The target was the BapA/Bap/LapF family prefix-like domain-containing protein of Klebsiella pneumoniae.

Target sequence: MKNINITAKDTGVKYTVDGNLVNLNTQSVVVLHIKREDISSFSRQGNDLVLKINDGSTLTLKDFFVNDANGHHSDLVLQDDDSGALWWLEGAGTSDAHYSLISDI

Starting nanobody, numbered sequentially along the chain: QVQLQESGGGLVQAGGSLRLSCAASGSSISDYSMGWYRQAPGKEREFVATINRLFIAKYADSVKGRFTISRDNAKNTVYLQMNSLKPEDTAVYYCAVGTKFFVRRLEDADYWGQGTQVTVSS

Predicted complex (target, then binder):
């Protein structure tokens, strides 16, 4: 996957990576340039978030579920580049996982 | 209770740059949305920029492309980088925080700073 945008939650430092395996060095906000409908499933593998893409590829966000000192893990946002919509994945790794639209508020 | 202190204001020539800082105390800003507002003499206080806890930023049309809001939660501080300044940017700049997902309207702000003067000369 290309153009993965990462912001470190502690400092606000931003960087971009490409690949199918992303190591998160600290709790982060991860923005993927992909539509919700193009992701077939999410799973938690230990501390990692694994996405299965409809094209048969996978993306692994390593250490996504590692908590900071305040008990917060990383966050995932999907950006639909056609519409500009931003969808926040709430409840990642739980049975209550769902998307919230955050671009229009 | 959150207390906010702005700094970095001053006198600058048109086309110049300033960086404003807003240092928070009393609570961590990591769970708050942050905003910058400004008020010129005789005018209503107006929205400039906001950044939420997911680092999503929004700007007033008059400053898009010239101003950049950022936050450093480890330093409990919010910044406003102001480039290509114009005389119409002259105002007192206020930082504000709130619990809403964005702090855009005046009523969205729960706590306000005391303000810092920015003066842009032609």
């Amino acid at each position: 996957m290309k153009n993965i945008n990462i912001t470190a939650k502690d400092t606000g430092v931003k960087y971009t990576v490409d690949g199918n395996l992303v190591n998160l060095n600290t709790q982060s906000v991860v923005v993927l340039h992909i539509k919700r409908e193009d992701i077939s499933s999410f799973s938690r593998q230990g501390n990692d978030l694994v996405l299965k893409i409809n094209d048969g590829s996978t993306l692994t966000l390593k250490d996504f579920f590692v908590n900071d000192a305040n008990g917060h893990h990383s966050d995932l946002v999907l950006q639909d580049d056609d519409s500009g919509a931003l969808w926040w994945l709430e409840g990642a790794g739980t049975s209550d996982a769902h998307y919230s639209l955050i671009s229009d508020i | 209770q959150v207390q906010l202190q702005e700094s970095g204001g001053g006198l600058v020539q048109a086309g110049g740059s300033l960086r404003l800082s807003c240092a928070a105390s009393g609570s961590s800003i990591s769970d708050y949305s942050m905003g910058w507002y400004r008020q010129a003499p005789g005018k209503e206080r107006e929205f400039v920029a906001t950044i939420n806890r997911l680092f999503i930023a929004k700007y007033a049309d008059s400053v898009k492309g010239r101003f950049t809001i950022s936050r450093d939660n480890a330093k409990n501080t919010v910044y406003l980088q102001m480039n290509s300044l114009k005389p119409e940017d002259t105002a007192v700049y206020y930082c504000a925080v709130g619990t809403k997902f964005f702090v855009r309207r005046l009523e969205d702000a729960d706590y306000w700073g005391q303000g810092t003067q920015v003066t842009v000369s032609s």

All complexes were modelled, so structures and binding outcomes are predictions rather than measurements.

The first variant carried Leu54→Asp/Phe55→Trp in the binder's CDR2. Leu54 had rested against target Asp75 and Trp88, and Phe55 against target Thr7, Lys9 and Gly12. Predicted binding dropped sharply, and the starting design remained the template. No reliable pose emerged. A carboxylate near Asp75 could be repelled, but the two effects were not separated.

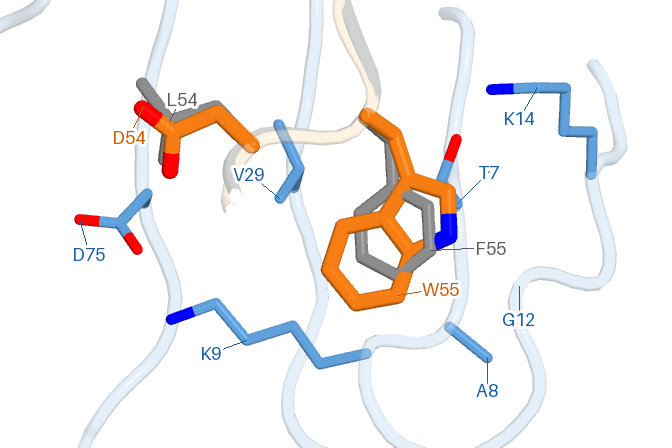
Leu54→Asp/Phe55→Trp overlaid on the earlier pose near target Thr7, Lys9 and Asp75, with old side chains gray, new ones orange and target residues blue. The close-ups each come from a single predicted structure, whose polar contacts are dashed; some don't hold up in repeat predictions, and the text doesn't count them.

Introduced alone, Phe55→Trp enlarged the ring beside target Thr7, Lys9 and Gly12. It produced a large predicted loss in binding, and the complex could not be modelled with confidence. The bulkier indole was apparently enough to unsettle this template.

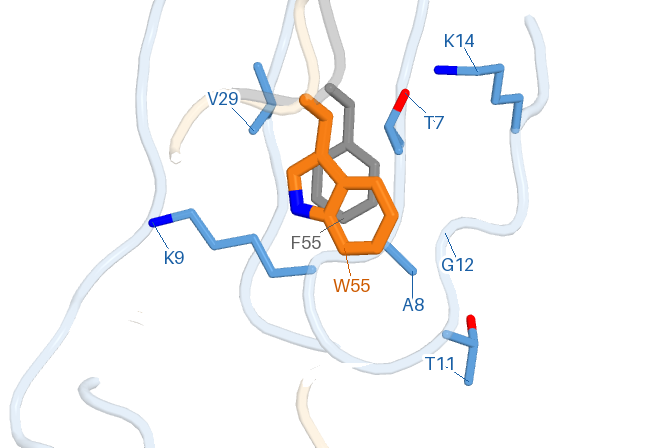
Phe55→Trp beside target Thr7, Lys9 and Gly12.

Phe55→Gly/Phe102→Pro removed the same ring along with a CDR3 ring that touched target Ile105. The variant was predicted to be a far worse binder than the template. Its placement was uncertain. Both edits gave up aromatic surface and altered backbone flexibility, so either could have been responsible.

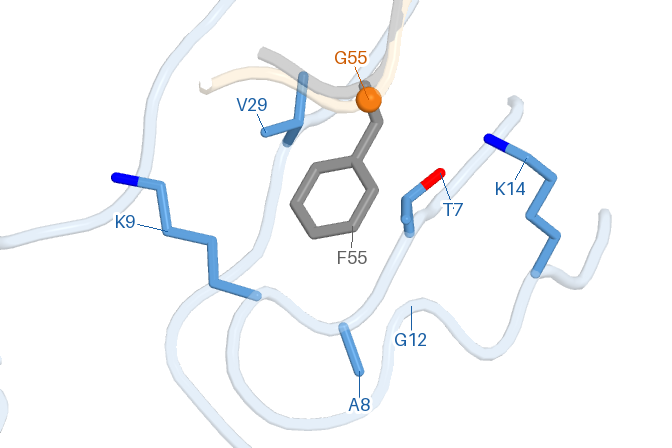
Phe55→Gly overlaid on the earlier pose near target Thr7, Lys9 and Gly12.

Phe55→Leu offered target Thr7, Lys9 and Gly12 a branched aliphatic side chain in place of the ring. Computed binding fell steeply, again without a dependable pose. Hydrophobicity alone seemed insufficient here, perhaps because a flat ring lies better over the exposed backbone at Gly12.

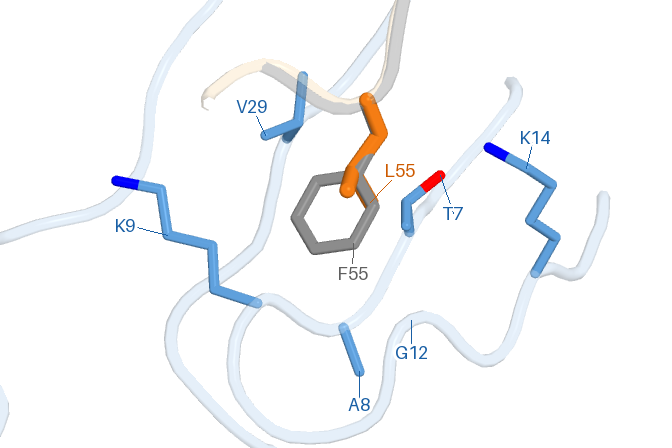
Phe55→Leu overlaid on the earlier pose near target Thr7, Lys9 and Gly12.

Ile56→Phe changed a CDR2 residue that contacted target Leu86 and Ile102. It produced a predicted gain in binding, and the variant became the template. Phe56 kept both partners and also reached the target's strand residues Val31 and Val77. Fuller coverage of this hydrophobic patch probably outweighed the loss of a hydrogen bond from binder Lys58 to the backbone of target Ser103.

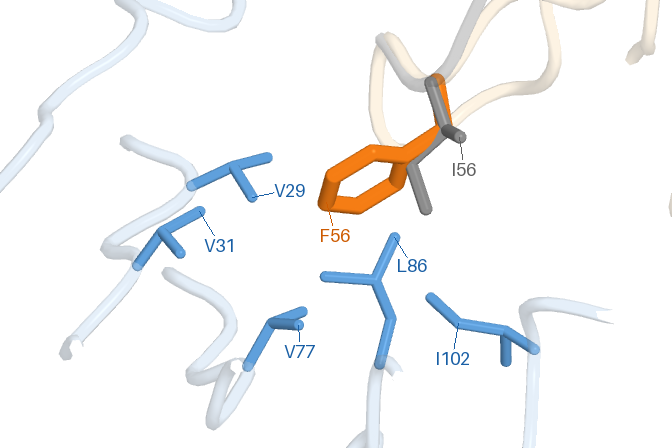
Ile56→Phe among target Val31, Val77, Leu86 and Ile102.

Phe55→Trp was then made alongside Phe56, again replacing the ring against target Thr7, Lys9 and Gly12. The variant was a worse predicted binder than the template and was not kept. Trp55 added a contact with target Thr11 and a hydrogen bond to the Lys9 backbone, and binder Leu54 reached target Val29. However, the binder's framework residues Asp72, Asn73 and Ala74 lost interactions with target Asp10 and Thr11, which may have outweighed those additions.

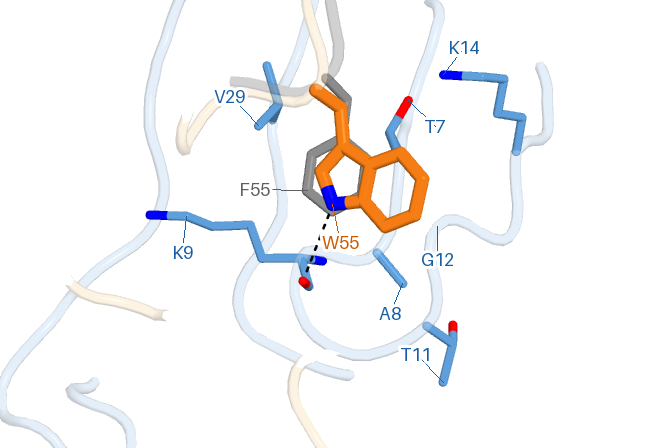
Phe55→Trp beside target Thr7, Lys9, Thr11 and Gly12.

Phe55→Trp/Phe101→Trp paired that edit with one in CDR3, where Phe101 lay against target Trp88 and Ile102. Predicted binding rose, and both edits entered the template. Trp55 made the same contacts as before, and some framework interactions were again lost. Trp101 kept its partners and hydrogen-bonded to the backbone of target Leu101, while binder Phe102 gained contact with target Ile102 and Ser103. Since Trp55 alone had been unfavorable, the gain pointed to Trp101, whose indole combines a broad nonpolar face with a hydrogen-bond donor.

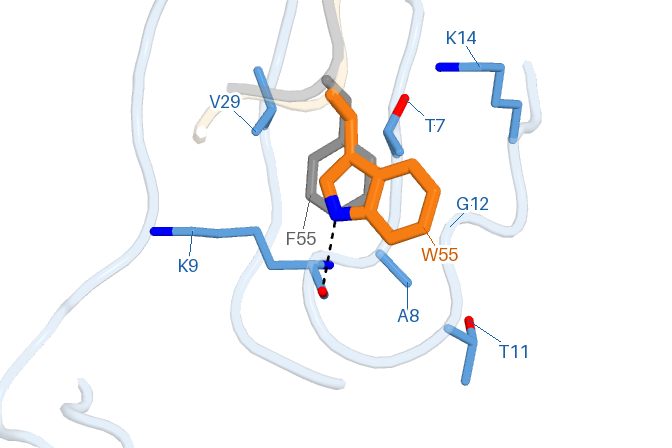
Phe55→Trp in the paired variant, near target Thr7, Lys9, Thr11 and Gly12.

In Asp31→Tyr/Phe102→Leu, the original CDR1 aspartate only grazed target His72, whereas Phe102 lay along target Ile102, Ser103 and Asp104. The pair produced a large loss in computed binding and left no trustworthy pose. Losing the ring was a plausible cause, although the added bulk at position 31 could not be excluded.

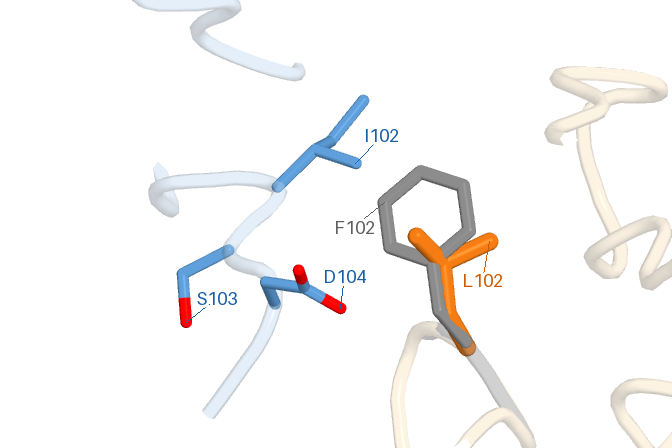
Phe102→Leu overlaid on the earlier pose near target Ile102, Ser103 and Asp104.

Phe102→Trp/Arg104→Asn altered that same ring and the CDR3 arginine that formed a salt bridge with target Asp104. The variant was predicted to bind far more weakly than the template. Trp102 touched target Ile102 and Ser103 and hydrogen-bonded to the Ile102 backbone, but no longer met Asp104. The shorter, neutral Asn104 made no persistent contact. Release of Asp104 by both positions may explain the decline.

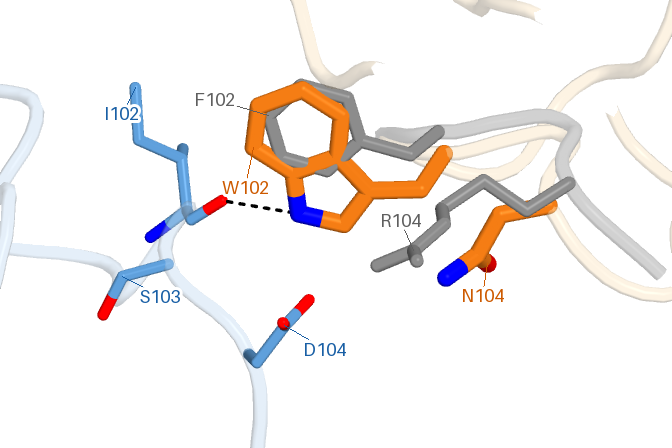
Phe102→Trp/Arg104→Asn beside target Ile102, Ser103 and Asp104.

Leu54→Ala shortened the side chain nestled against target Val29, Asp75 and Trp88. Predicted binding dropped sharply, and the binder could not be placed reliably. A methyl group was probably too small to fill the space between Val29 and Trp88.

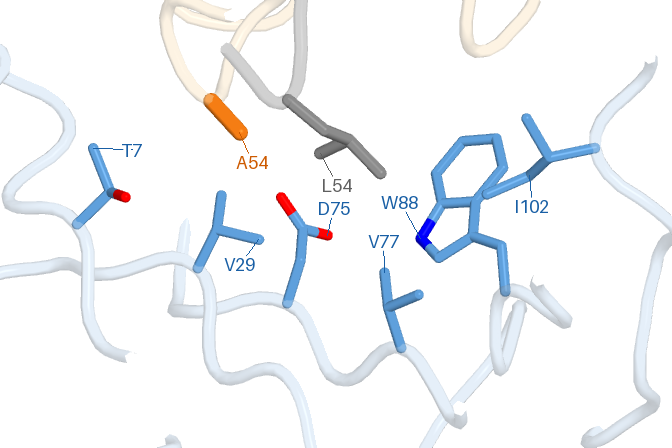
Leu54→Ala near target Val29, Asp75 and Trp88.

Arg53→Lys/Leu54→Gly combined removal of that leucine side chain with a change at its CDR2 neighbor, which only brushed target Lys9 and Trp88. The edits produced a large predicted loss, with no well-defined complex. Given the alanine result, the missing leucine was the likelier cause.

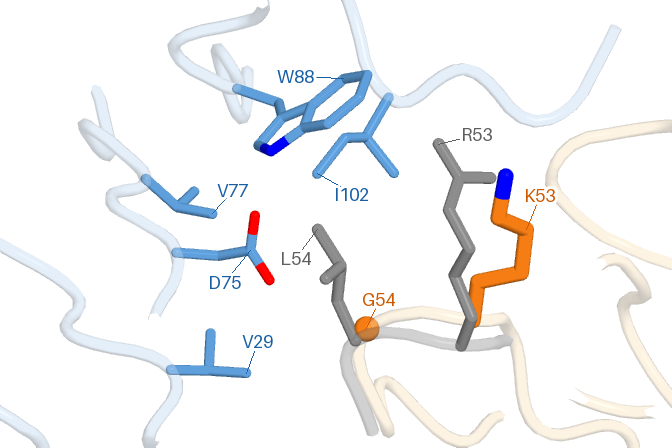
Arg53→Lys/Leu54→Gly overlaid on the earlier pose near target Val29, Asp75 and Trp88.

Phe102→Tyr added a hydroxyl to the ring lying along target Ile102, Ser103 and Asp104. In the models, the variant was a far worse binder than the template. Tyr102 hydrogen-bonded to the backbone of target Ile105, and the pose shifted. Binder Arg53 gained a salt bridge with target Glu90, but Trp55 lost its contacts with target Thr7 and Thr11 and its hydrogen bond to Lys9. The new polar interactions apparently came at the expense of the established CDR2 fit.

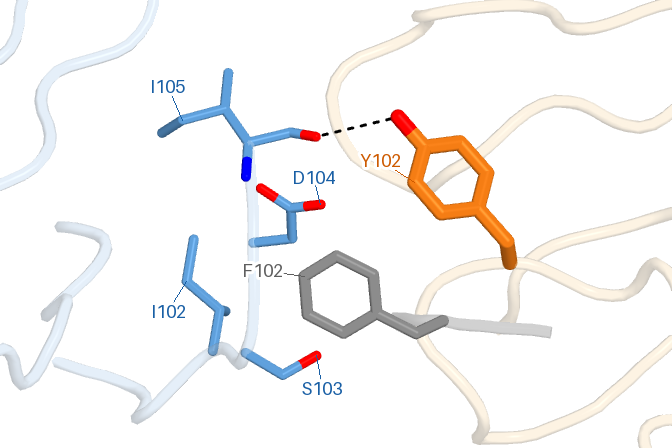
Phe102→Tyr beside target Ile102, Ser103, Asp104 and Ile105.

Trp101→Pro/Arg104→Tyr replaced the indole that engaged target Trp88, Leu101 and Ile102, and the arginine paired with target Asp104. Computed binding fell steeply. Neither new residue held a lasting contact, and binder Phe102 also lost touch with Asp104. CDR3 had probably lost both its nonpolar and its charged anchor.

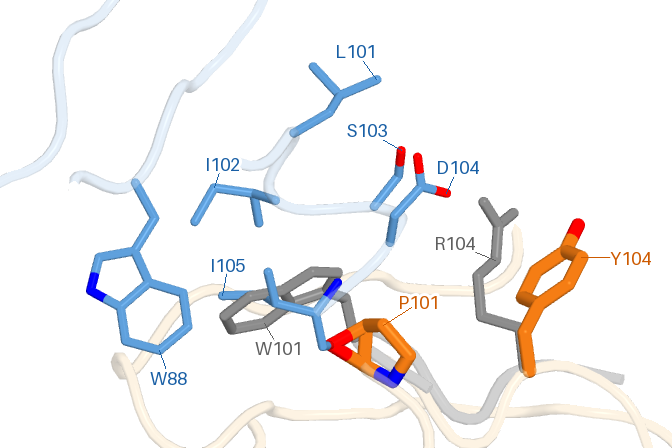
Trp101→Pro/Arg104→Tyr near target Trp88, Leu101, Ile102 and Asp104.

Leu54→Lys put a positive charge where leucine met target Val29, Asp75 and Trp88. It produced a large predicted loss in binding, and no credible pose was obtained. Although lysine could in principle pair with Asp75, this position appeared to need nonpolar bulk more than a complementary charge.

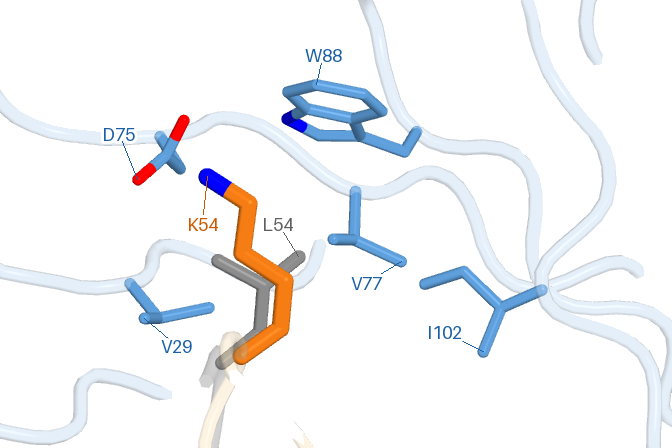
Leu54→Lys overlaid on the earlier pose near target Val29, Asp75 and Trp88.

Trp101→Leu exchanged the indole that touched target Trp88 and Ile102 and bonded to the Leu101 backbone. The variant was a far worse predicted binder than the template. Leucine kept the two nonpolar contacts but could not supply the hydrogen bond. Binder Asn73 regained a bond to the target Lys9 backbone, yet Phe56 lost target Val31, and Phe102 lost target Ser103 and Asp104. The indole thus seemed to help seat both CDR2 and CDR3.

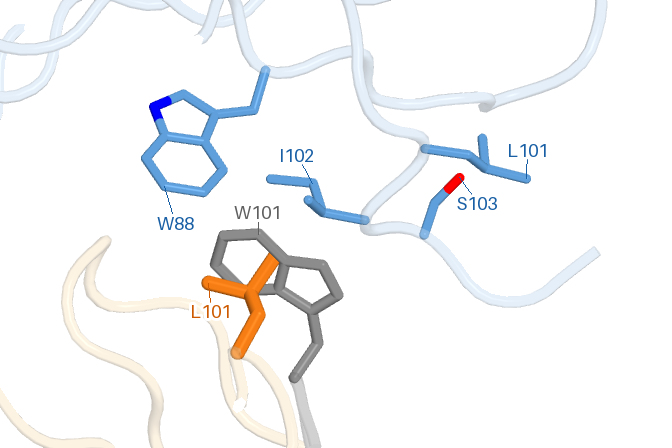
Trp101→Leu beside target Trp88, Leu101 and Ile102.

Arg104→Phe removed the charge paired with target Asp104. Predicted binding dropped sharply. The ring still touched Asp104 but could form no salt bridge, and binder Lys58 lost its own salt bridge to that residue, while Phe102 lost contact with it. Arginine probably held this acidic site in place for several binder residues.

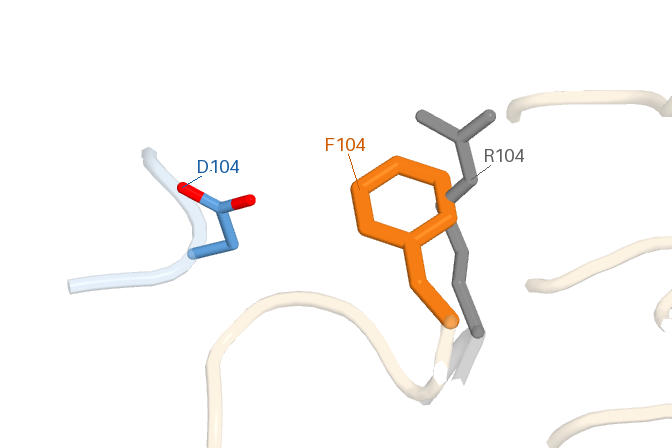
Arg104→Phe beside target Asp104.

Arg53→Lys, now alone, changed the residue that made only glancing contact with target Lys9 and Trp88. It produced a predicted gain in binding and was carried into the template. Lys53 settled against Trp88, possibly because its slimmer side chain fitted the indole more easily. This further implicated Leu54→Gly in the loss seen when the two edits were combined.

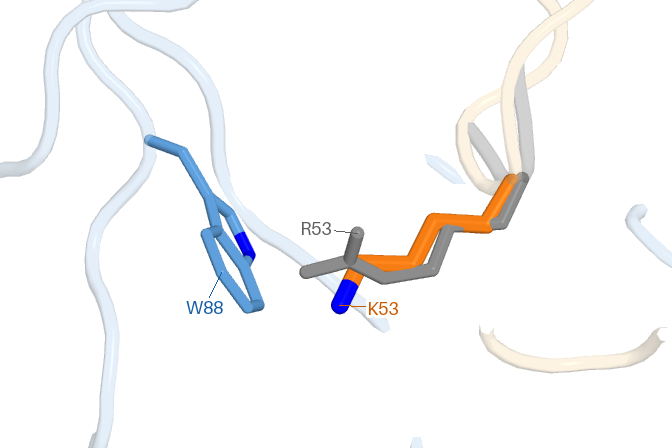
Arg53→Lys beside target Trp88.

Phe56→Tyr added a hydroxyl to the ring seated among target Val31, Val77, Leu86 and Ile102. The variant was expected to be a far worse binder than the template. Tyr56 retained only Leu86, and binder Trp55 lost its hydrogen bond to the target Lys9 backbone. The hydroxyl was probably too costly to bury in this nonpolar patch.

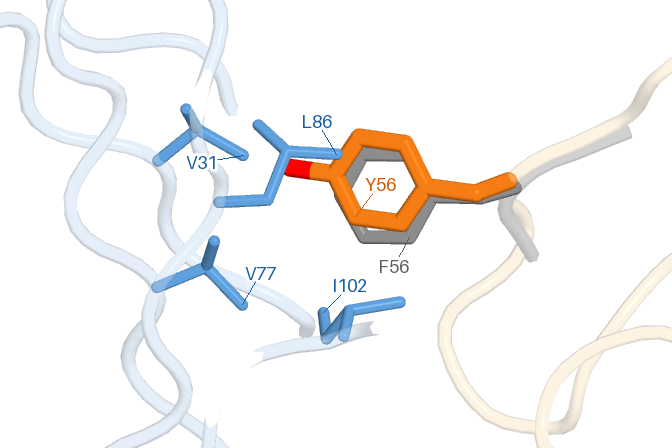
Phe56→Tyr near target Val31, Val77, Leu86 and Ile102.

The best design carried Arg53→Lys/Phe55→Trp/Ile56→Phe/Phe101→Trp. It was predicted to bind far better than the starting nanobody, with a confidently modelled interface.

Final sequence: QVQLQESGGGLVQAGGSLRLSCAASGSSISDYSMGWYRQAPGKEREFVATINKLWFAKYADSVKGRFTISRDNAKNTVYLQMNSLKPEDTAVYYCAVGTKWFVRRLEDADYWGQGTQVTVSS

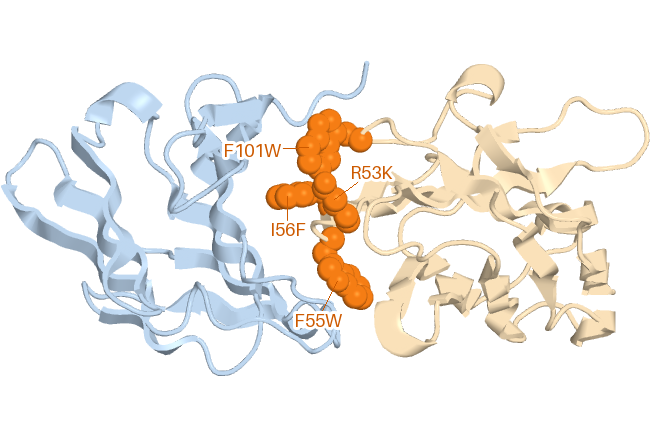
The final complex, with the target pale blue, the binder pale orange and side chains that differ from the start shown as orange spheres.

The predictions favored a binder whose CDR2 and CDR3 covered the target's hydrophobic strand surface and held the loop from Leu101 to Asp104. In CDR2, they favored Lys53 against target Trp88, Leu54 between target Val29 and Trp88, and Phe56 on target Val31, Val77, Leu86 and Ile102. Position 55 appeared to need an aromatic ring near target Thr7 and Gly12, although tryptophan there accompanied a gain only together with Trp101.

In CDR3, the models favored Trp101 for both nonpolar contact and a hydrogen bond to the target backbone, Phe102 along target Ile102 to Asp104, and Arg104 joining binder Lys58 in salt bridges to target Asp104. They argued against small or charged residues at binder position 54, leucine at 55 or 101, a ring hydroxyl at 56 or 102, and loss of the positive charge at 104.